# Nanobody substitutions against a Moabitevirus baseplate wedge subunit

The target is the baseplate wedge subunit from Moabitevirus.

Target sequence: MATNLIDAMNNPGQPEYYSRGFYNIVEDHLQWLQDPINSNMYKVSGMEAHRYYGRFYAYLRDVVGANKPEYYYTILRVNNMTSPMQFDENWHEVLIPKDGKIDTLMEKYLAFKAG

Starting nanobody, numbered sequentially along the chain: EVQLVESGGGLVQAGGSLRLFCAASGFSYGGPPMAWLRQAPGKRREWVADIRYSGAANYADSVKDRFTISRDNAKNTVSLQMNSLKPEDTAIYFCARPALIDSDLDLSDPDVYDYWGQGTQVTVSS

Backbone model:
């Protein structure tokens, strides 16, 4: 699939966002990220769900305008998905972490790692 | 840290043209639509044009066929080409966007916009 490989290779971001250690921090803080203080609920139209069927990361790039692919797995997990192929017409809403909230978890991870 | 910064305003004679420019920075998600609104002296802010991430554009009837909105998603910029300017186009022009992506938003309603630039003055003399 061209959407993952080409986009990730062009602007992958800091490698720590893809690390097992960071993903453990994300898993430990999913409820915090999912809280309305930290995430917005975006409506997904039936047309969008159909058009991007099975392609959640393409939906994030093309509709949400999420230009940082290092965020994609975290956003996937915030929505309780384990694969971007799970995105379908049954997804009427998605949670999108507010500006800076994913980076807040990265700061915690880096502080943990250094300390 | 999010910002919208307008530029390109000025004084122009009726029949002339101006191009306004809006640079967005600090936003993690570019998907929300972006819009130009204007406020003439003594009047309420009014919607002029909006453009979605897809490039789909809408215009107020008063500017249709004279103004063209466009966006460059890679640079996070939006522009407004204003041709055949009239004295009634005199206003402060604001770049704005909502915080959320919601296809049901009435973008002609100024109250749906959460982020605003400081505005740029356009003055059209007769």
């Amino acid at each position: 699939m061209a959407t993952n490989l080409i986009d990730a290779m062009n602007n992958p971001g800091q490698p720590e966002y893809y690390s097992r250690g960071f993903y453990n921090i994300v898993e430990d803080h999913l409820q915090w990220l999912q809280d309305p203080i930290n995430s917005n609920m975006y409506k997904v139209s039936g047309m969008e769900a159909h058009r991007y069927y099975g392609r959640f990361y393409a939906y994030l790039r093309d509709v949400v305008g999420a230009n940082k692919p290092e965020y994609y797995y975290t956003i996937l997990r915030v929505n309780n998905m384990t694969s971007p192929m799970q995105f379908d017409e049954n997804w009427h809403e998605v949670l999108i972490p507010k500006d800076g909230k994913i980076d807040t978890l990265m700061e915690k991870y880096l502080a943990f790692k250094a300390g | 840290e999010v910002q919208l910064v307008e530029s390109g305003g000025g004084l122009v004679q009726a029949g002339g043209s101006l191009r306004l420019f809006c640079a967005a920075s600090g936003f993690s998600y570019g998907g929300p639509p972006m819009a130009w609104l204007r406020q003439a002296p003594g009047k309420r802010r009014e919607w002029v044009a909006d453009i979605r991430y897809s490039g789909a554009a809408n215009y107020a009837d008063s500017v249709k066929d004279r103004f063209t909105i466009s966006r460059d998603n890679a640079k996070n910029t939006v522009s407004l080409q204003m041709n055949s300017l009239k004295p009634e186009d005199t206003a402060i022009y604001f770049c704005a966007r909502p915080a959320l992506i919601d296809s049901d938003l009435d973008l002609s309603d100024p109250d749906v916009y959460d982020y605003w630039g400081q505005g740029t003055q356009v003055t059209v003399s007769s």

All structures and binding outcomes here are computed predictions, not measurements.

## 1. Mutant p.Tyr29Leu

What happens when leucine replaces the tyrosine in the binder's CDR1 loop?

Result: Predicted affinity falls. Tyr29 nestles against target Val64, Ala66, Ile96 and Pro97 and hydrogen-bonds to the Pro97 backbone. Leucine has neither the ring nor the hydroxyl, and the mutant cannot be placed reliably on the target. The starting design remains the baseline.

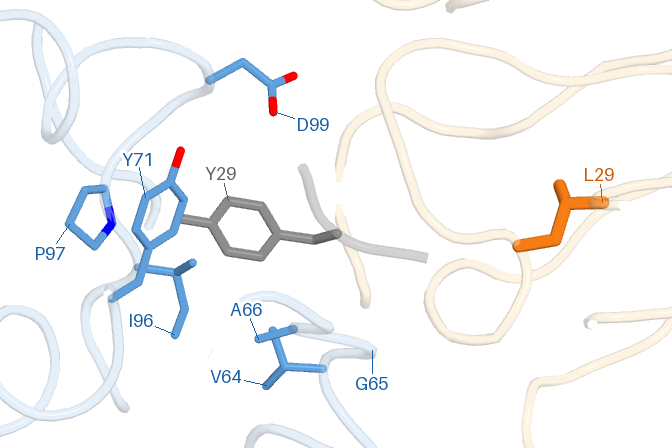
The p.Tyr29Leu mutant overlaid on the baseline pose, with the old side chain gray, the new one orange and target residues, including Val64, Ala66, Ile96 and Pro97, blue. Each close-up shows one of several predicted models, with close polar atoms joined by dashes; the text follows the consensus of the predictions, so the two can differ.

## 2. Mutant p.Gly30Ala

Does adding a methyl group at the next CDR1 position matter?

Result: Predicted binding is essentially unchanged. Alanine makes the same backbone-to-backbone hydrogen bond with target Gly65 as glycine does. There seems to be room for a small side chain, but the methyl finds no partner, and the baseline keeps glycine.

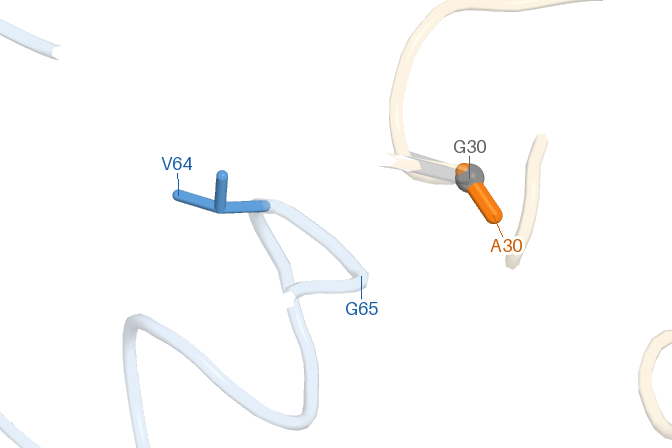
The p.Gly30Ala substitution beside target Val64 and Gly65.

## 3. Mutant p.Ser103Pro

How does the binder fare with proline in place of a CDR3 serine?

Result: The substitution is predicted to boost binding. Ser103 has no lasting contact with the target, whereas proline rests against target Lys43. That packing, perhaps helped by a stiffer loop, appears to outweigh the loss of contact between binder Ile101 and target Val64. This mutant becomes the baseline.

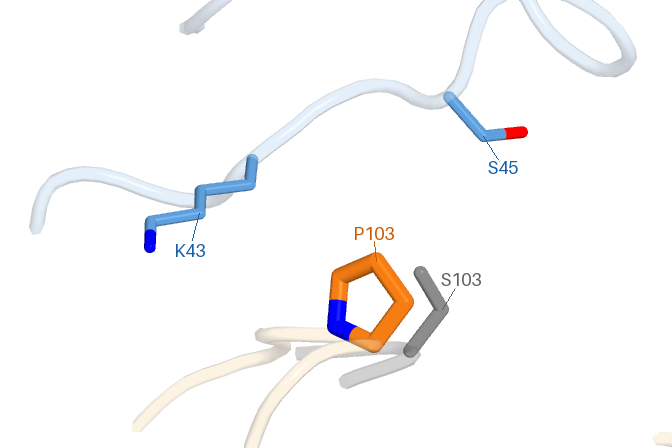
The p.Ser103Pro substitution near target Lys43 and Ser45.

## 4. Mutant p.Phe27Arg

What follows from exchanging an aromatic CDR1 side chain for a positively charged one?

Result: Predicted affinity falls sharply, and Phe27 stays. The phenylalanine only grazes target Asp99, yet with arginine the binding orientation becomes uncertain. So slight a contact does not explain the loss; the ring may instead support the shape of CDR1.

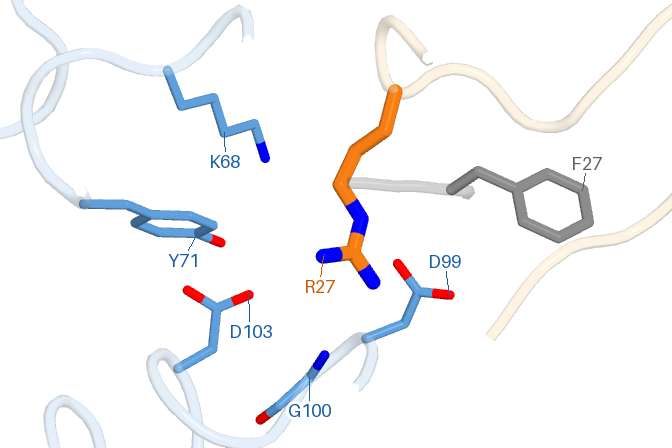
The p.Phe27Arg mutant superimposed on the baseline pose near target Lys68, Tyr71 and Asp99.

## 5. Mutant p.Ile101Tyr

How does a larger, aromatic side chain affect this CDR3 position?

Result: The mutant comes out behind in the prediction. Like isoleucine, tyrosine lies against target Tyr42 and shares a backbone hydrogen bond with target Lys43. It adds packing with target Val63 and a hydrogen bond to target Glu48, but binder Leu100 loses touch with Tyr42. The bulkier ring may displace its neighbor, and the baseline keeps Ile101.

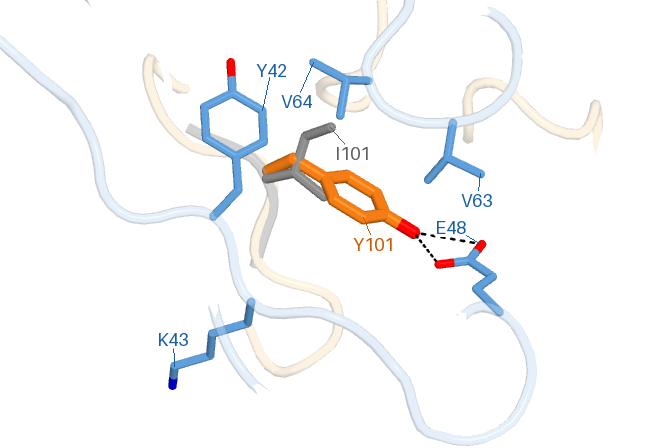
The p.Ile101Tyr substitution among target Tyr42, Lys43, Glu48 and Val63.

## 6. Mutant p.Tyr29Phe

What if the CDR1 tyrosine keeps its ring but has no hydroxyl?

Result: This is expected to reduce affinity greatly. Phenylalanine cannot donate the hydrogen bond to the backbone of target Pro97, and no dependable bound arrangement emerges. An aromatic ring alone seems insufficient here, so Tyr29 is retained.

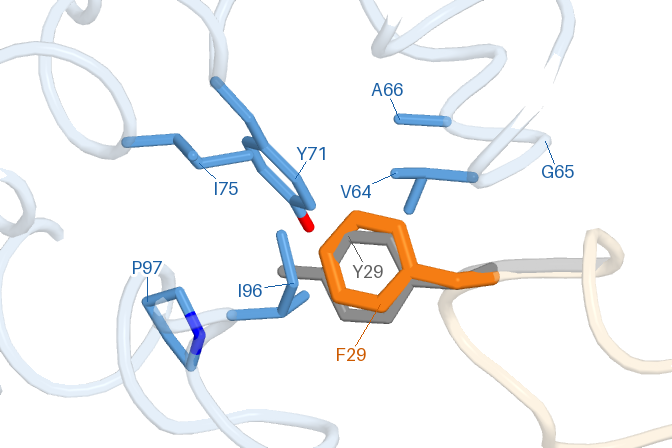
The p.Tyr29Phe substitution with target Val64, Ala66, Ile96 and Pro97.

## 7. Mutant p.Gly30Asp

What does a short acidic side chain do in place of this CDR1 glycine?

Result: Predicted affinity rises. Aspartate keeps the backbone hydrogen bond with target Gly65, adds another with target Val64 and hydrogen-bonds to target Asn67. The backbones of binder Phe27 and Ser28 now bond to Asn67 too. Since alanine made little difference, the polar carboxylate probably helps settle CDR1 against this target loop. Asp30 joins Pro103 in the baseline.

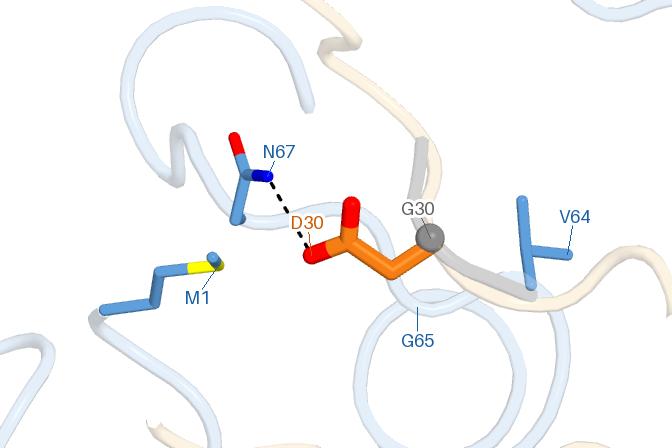
The p.Gly30Asp substitution alongside target Val64, Gly65 and Asn67.

## 8. Mutant p.Tyr29Val

How does small, branched valine compare with tyrosine in CDR1?

Result: It comes out far behind in the prediction and is not kept. The model gives no trustworthy placement for this mutant. Valine is probably too short to fill the space among target Val64, Ala66, Ile96 and Pro97, and its side chain cannot hydrogen-bond.

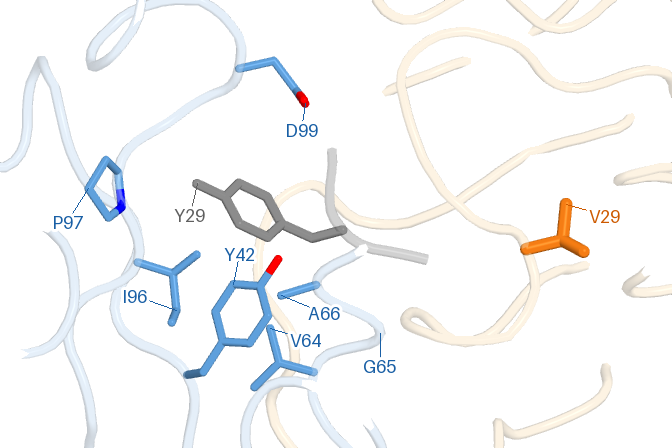
The p.Tyr29Val mutant laid over the baseline pose near target Val64, Ala66, Ile96 and Pro97.

## 9. Mutant p.Asp102Asn

What is the effect of turning a CDR3 carboxylate into a neutral amide?

Result: The substitution is predicted to diminish binding severely. Asp102 lies along target Lys43 and forms a salt bridge with it, while asparagine holds no persistent target contact. Binder Asp30 also loses its backbone bond with target Val64. Aspartate and asparagine are similar in size, which points to charge as the cause. Asp102 stays.

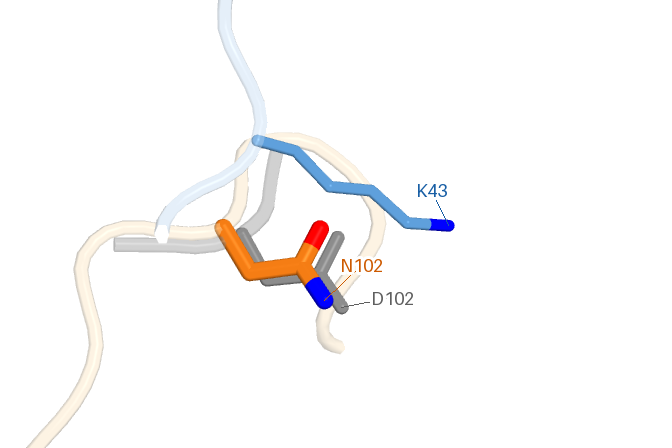
The p.Asp102Asn substitution next to target Lys43.

## 10. Mutant p.Ser28His

How does the design respond when a CDR1 serine becomes histidine?

Result: Predicted affinity falls, so serine remains. Both residues use their backbone to bond with target Asn67 and Asp99, and both touch target Tyr71. Histidine adds packing with target Lys68 and Asp99 and a hydrogen bond to Tyr71, but gives up serine's side-chain bond to Asp99. A compact hydroxyl may fit better than the broader ring.

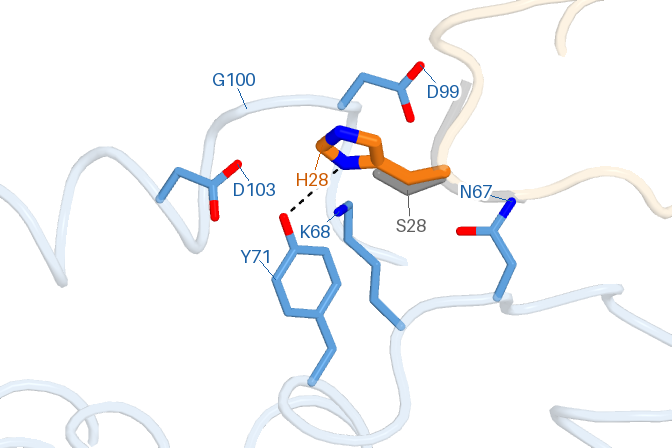
The p.Ser28His substitution amid target Asn67, Lys68, Tyr71 and Asp99.

## 11. Mutant p.Ile101Val

Does shortening the CDR3 isoleucine by one carbon change anything?

Result: It is expected to reduce affinity. Valine still meets target Tyr42, but the backbone hydrogen bond with target Lys43 disappears. With tyrosine also behind, isoleucine's intermediate size seems to position this stretch of CDR3 best, and it is retained.

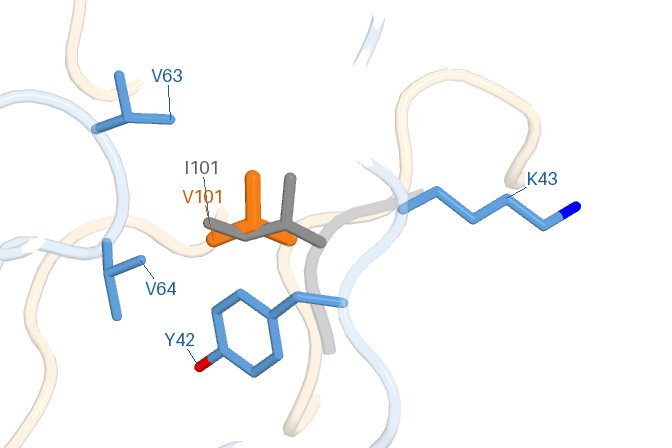
The p.Ile101Val substitution facing target Tyr42, Lys43, Val63 and Val64.

## 12. Mutant p.Gly31Met

What comes of placing a long, flexible side chain at this CDR1 glycine?

Result: Predicted affinity drops steeply. Gly31 hydrogen-bonds, backbone to backbone, with target Val64, whereas the mutant has no well-defined binding mode. Such a close approach may leave no room for methionine, or may require a bend that favors glycine. The baseline is unchanged.

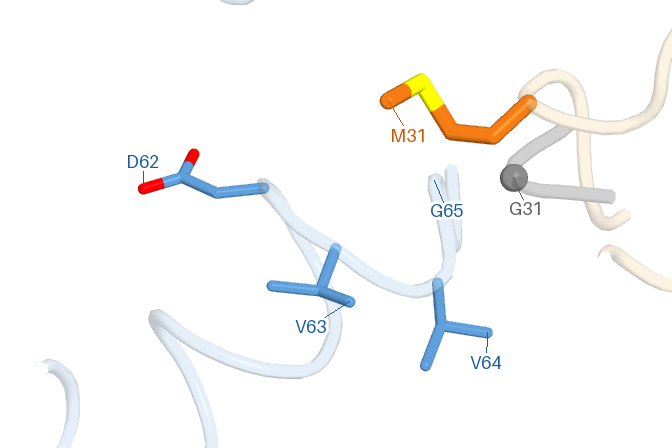
The p.Gly31Met substitution by target Asp62, Val63, Val64 and Gly65.

## 13. Mutant p.Tyr29Phe

How does phenylalanine fare at binder position 29 now that Asp30 is its neighbor?

Result: Again it lands far behind in the prediction, with no reliable fit to the target. The hydrogen bonds gained with Asp30 apparently cannot compensate for losing the tyrosine's link to target Pro97. Tyr29 stays.

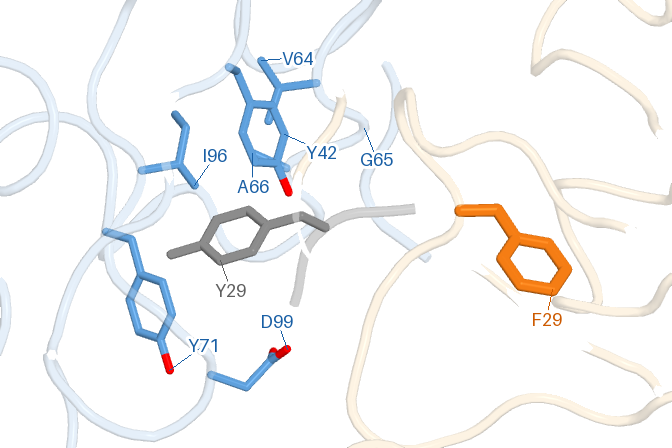
The p.Tyr29Phe mutant overlaid on the baseline pose beside target Val64, Ala66, Tyr71 and Ile96.

## 14. Mutant p.Leu100Ile

What happens when a CDR3 leucine is exchanged for its isomer?

Result: The substitution is expected to enhance affinity greatly. Isoleucine contacts target Asn40 and Tyr42 just as leucine does, and neighboring binder Ile101 gains packing against target Val63. Branching closer to the backbone may favor an extended shape alongside the target strand, though the contacts only partly explain so large a gain. Ile100 enters the baseline.

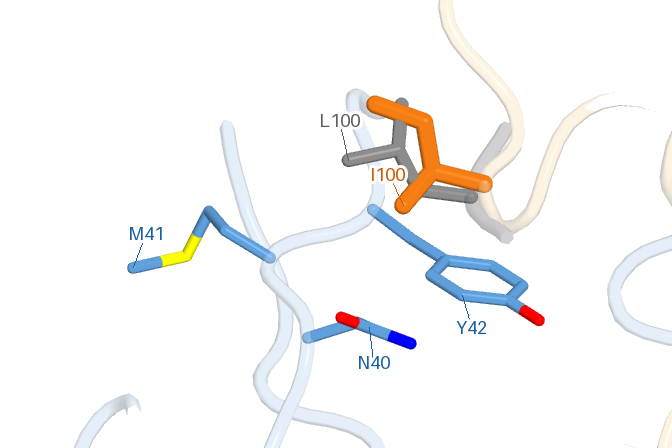
The p.Leu100Ile substitution along target Asn40, Met41 and Tyr42.

## 15. Mutant p.Asp30Thr

How does neutral, polar threonine compare with aspartate in CDR1?

Result: Threonine is predicted to diminish binding. It makes backbone bonds with target Val64 and Gly65, and its hydroxyl also reaches the Gly65 backbone. However, aspartate's hydrogen bond to target Asn67 is lost, as is the one from the backbone of binder Phe27. Engaging Asn67 appears to matter more, and Asp30 is kept.

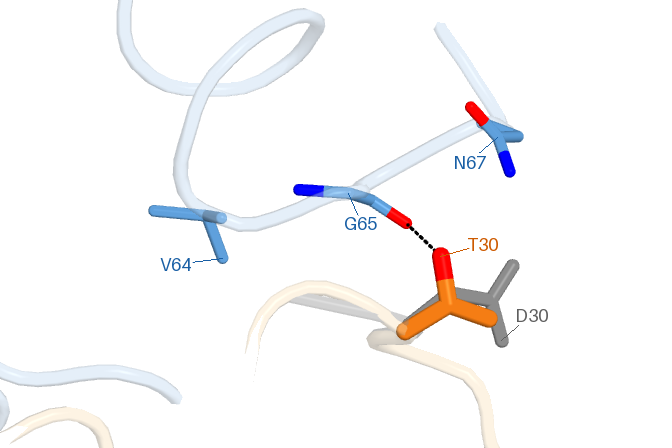
The p.Asp30Thr substitution near target Val64, Gly65 and Asn67.

## 16. Mutant p.Ser28Thr

What if the CDR1 serine keeps its hydroxyl and gains a methyl group?

Result: The mutant trails the baseline in the prediction. Threonine preserves the hydrogen bonds to target Asp99 and presses against it and target Tyr71, but loses the backbone bond with target Asn67. Binder Phe27 also lets go of Asn67, and binder Val2 of Asp99. As with histidine, extra bulk seems to suit this spot poorly, so Ser28 remains.

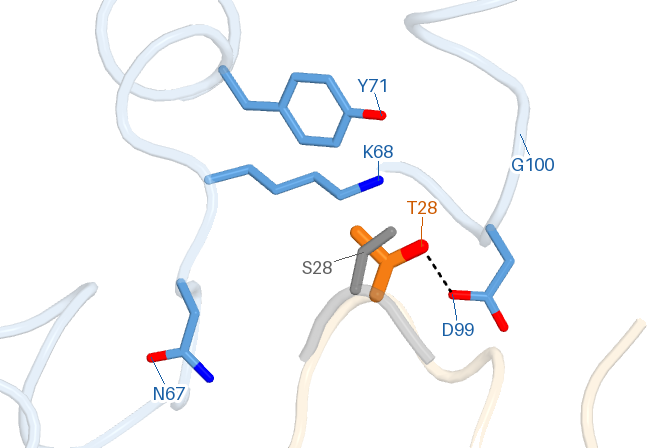
The p.Ser28Thr substitution with target Asn67, Tyr71 and Asp99.

## 17. Mutant p.Phe27Met

What does a flexible hydrophobic chain do in place of this CDR1 ring?

Result: Predicted affinity falls, and phenylalanine is retained. The backbone hydrogen bond to target Asn67 survives, and binder Ser28 gains contact with target Tyr71, so the contacts do not account for the decline. Together with the arginine mutant, this suggests that the ring helps organize the loop.

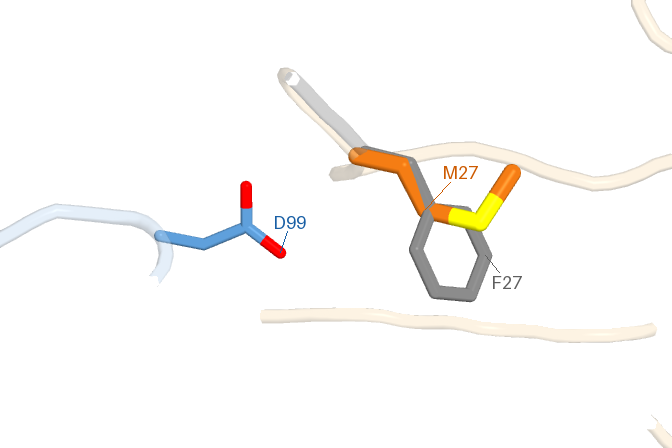
The p.Phe27Met substitution close to target Asp99.

## 18. Mutant p.Tyr29Met

How does methionine perform at the CDR1 tyrosine position?

Result: A large loss of affinity is predicted, and the mutant's position on the target is uncertain. Methionine is hydrophobic but, like leucine, valine and phenylalanine, lacks a hydroxyl to bond with the backbone of target Pro97. The baseline stands.

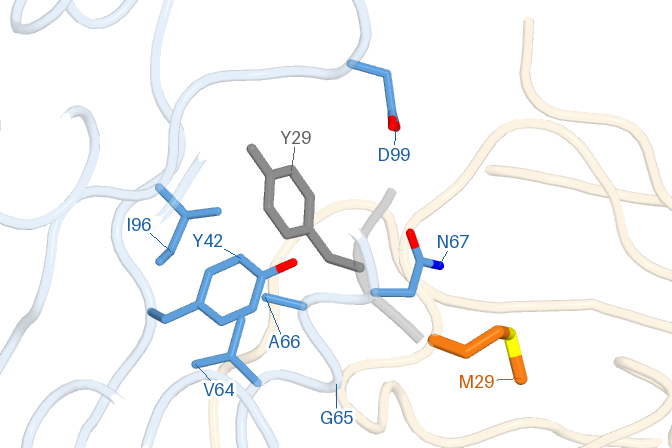
The p.Tyr29Met mutant superimposed on the baseline pose near target Val64, Ala66 and Ile96.

## The final design and what the target favors

The best design is p.Gly30Asp + p.Leu100Ile + p.Ser103Pro, which comes out far ahead of the starting nanobody in the prediction and has a confidently modeled interface.

Final sequence: EVQLVESGGGLVQAGGSLRLFCAASGFSYDGPPMAWLRQAPGKRREWVADIRYSGAANYADSVKDRFTISRDNAKNTVSLQMNSLKPEDTAIYFCARPAIIDPDLDLSDPDVYDYWGQGTQVTVSS

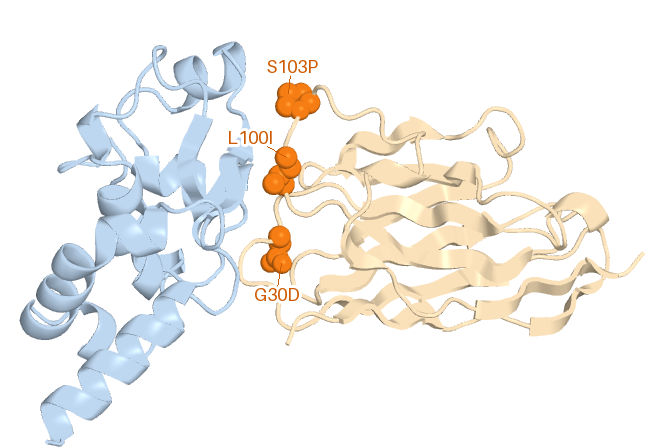
The whole final complex, with the target pale blue, the binder pale orange and the side chains that differ from the start as orange spheres.

In CDR1, the predictions favor close packing backed by hydrogen bonds. Binder position 29 calls for tyrosine, with its ring against target Val64, Ala66, Ile96 and Pro97 and its hydroxyl bonded to the Pro97 backbone. Around it, the binder does best with a small Ser28 bonding to target Asp99, an Asp30 reaching target Asn67, and a Gly31 lying close to target Val64. Binder Phe27 is also preferred, possibly for loop shape.

In CDR3, the predictions favor isoleucines at positions 100 and 101, against the target strand carrying Asn40 and Tyr42. Target Lys43 is best met by a negative charge at binder position 102 and a proline ring at 103. In CDR2, Tyr53 rests on target Asp62 and Gly65, though no mutant tests its importance.

The predictions argue most strongly against replacing binder Tyr29, neutralizing Asp102, or putting methionine at position 31 or arginine at 27. They also disfavor enlarging Ser28 or resizing Ile101, even when the new side chain touches more of the target. Added contacts seem to be worth little when they disturb the hydrogen bonds and packing that already hold the loops in place.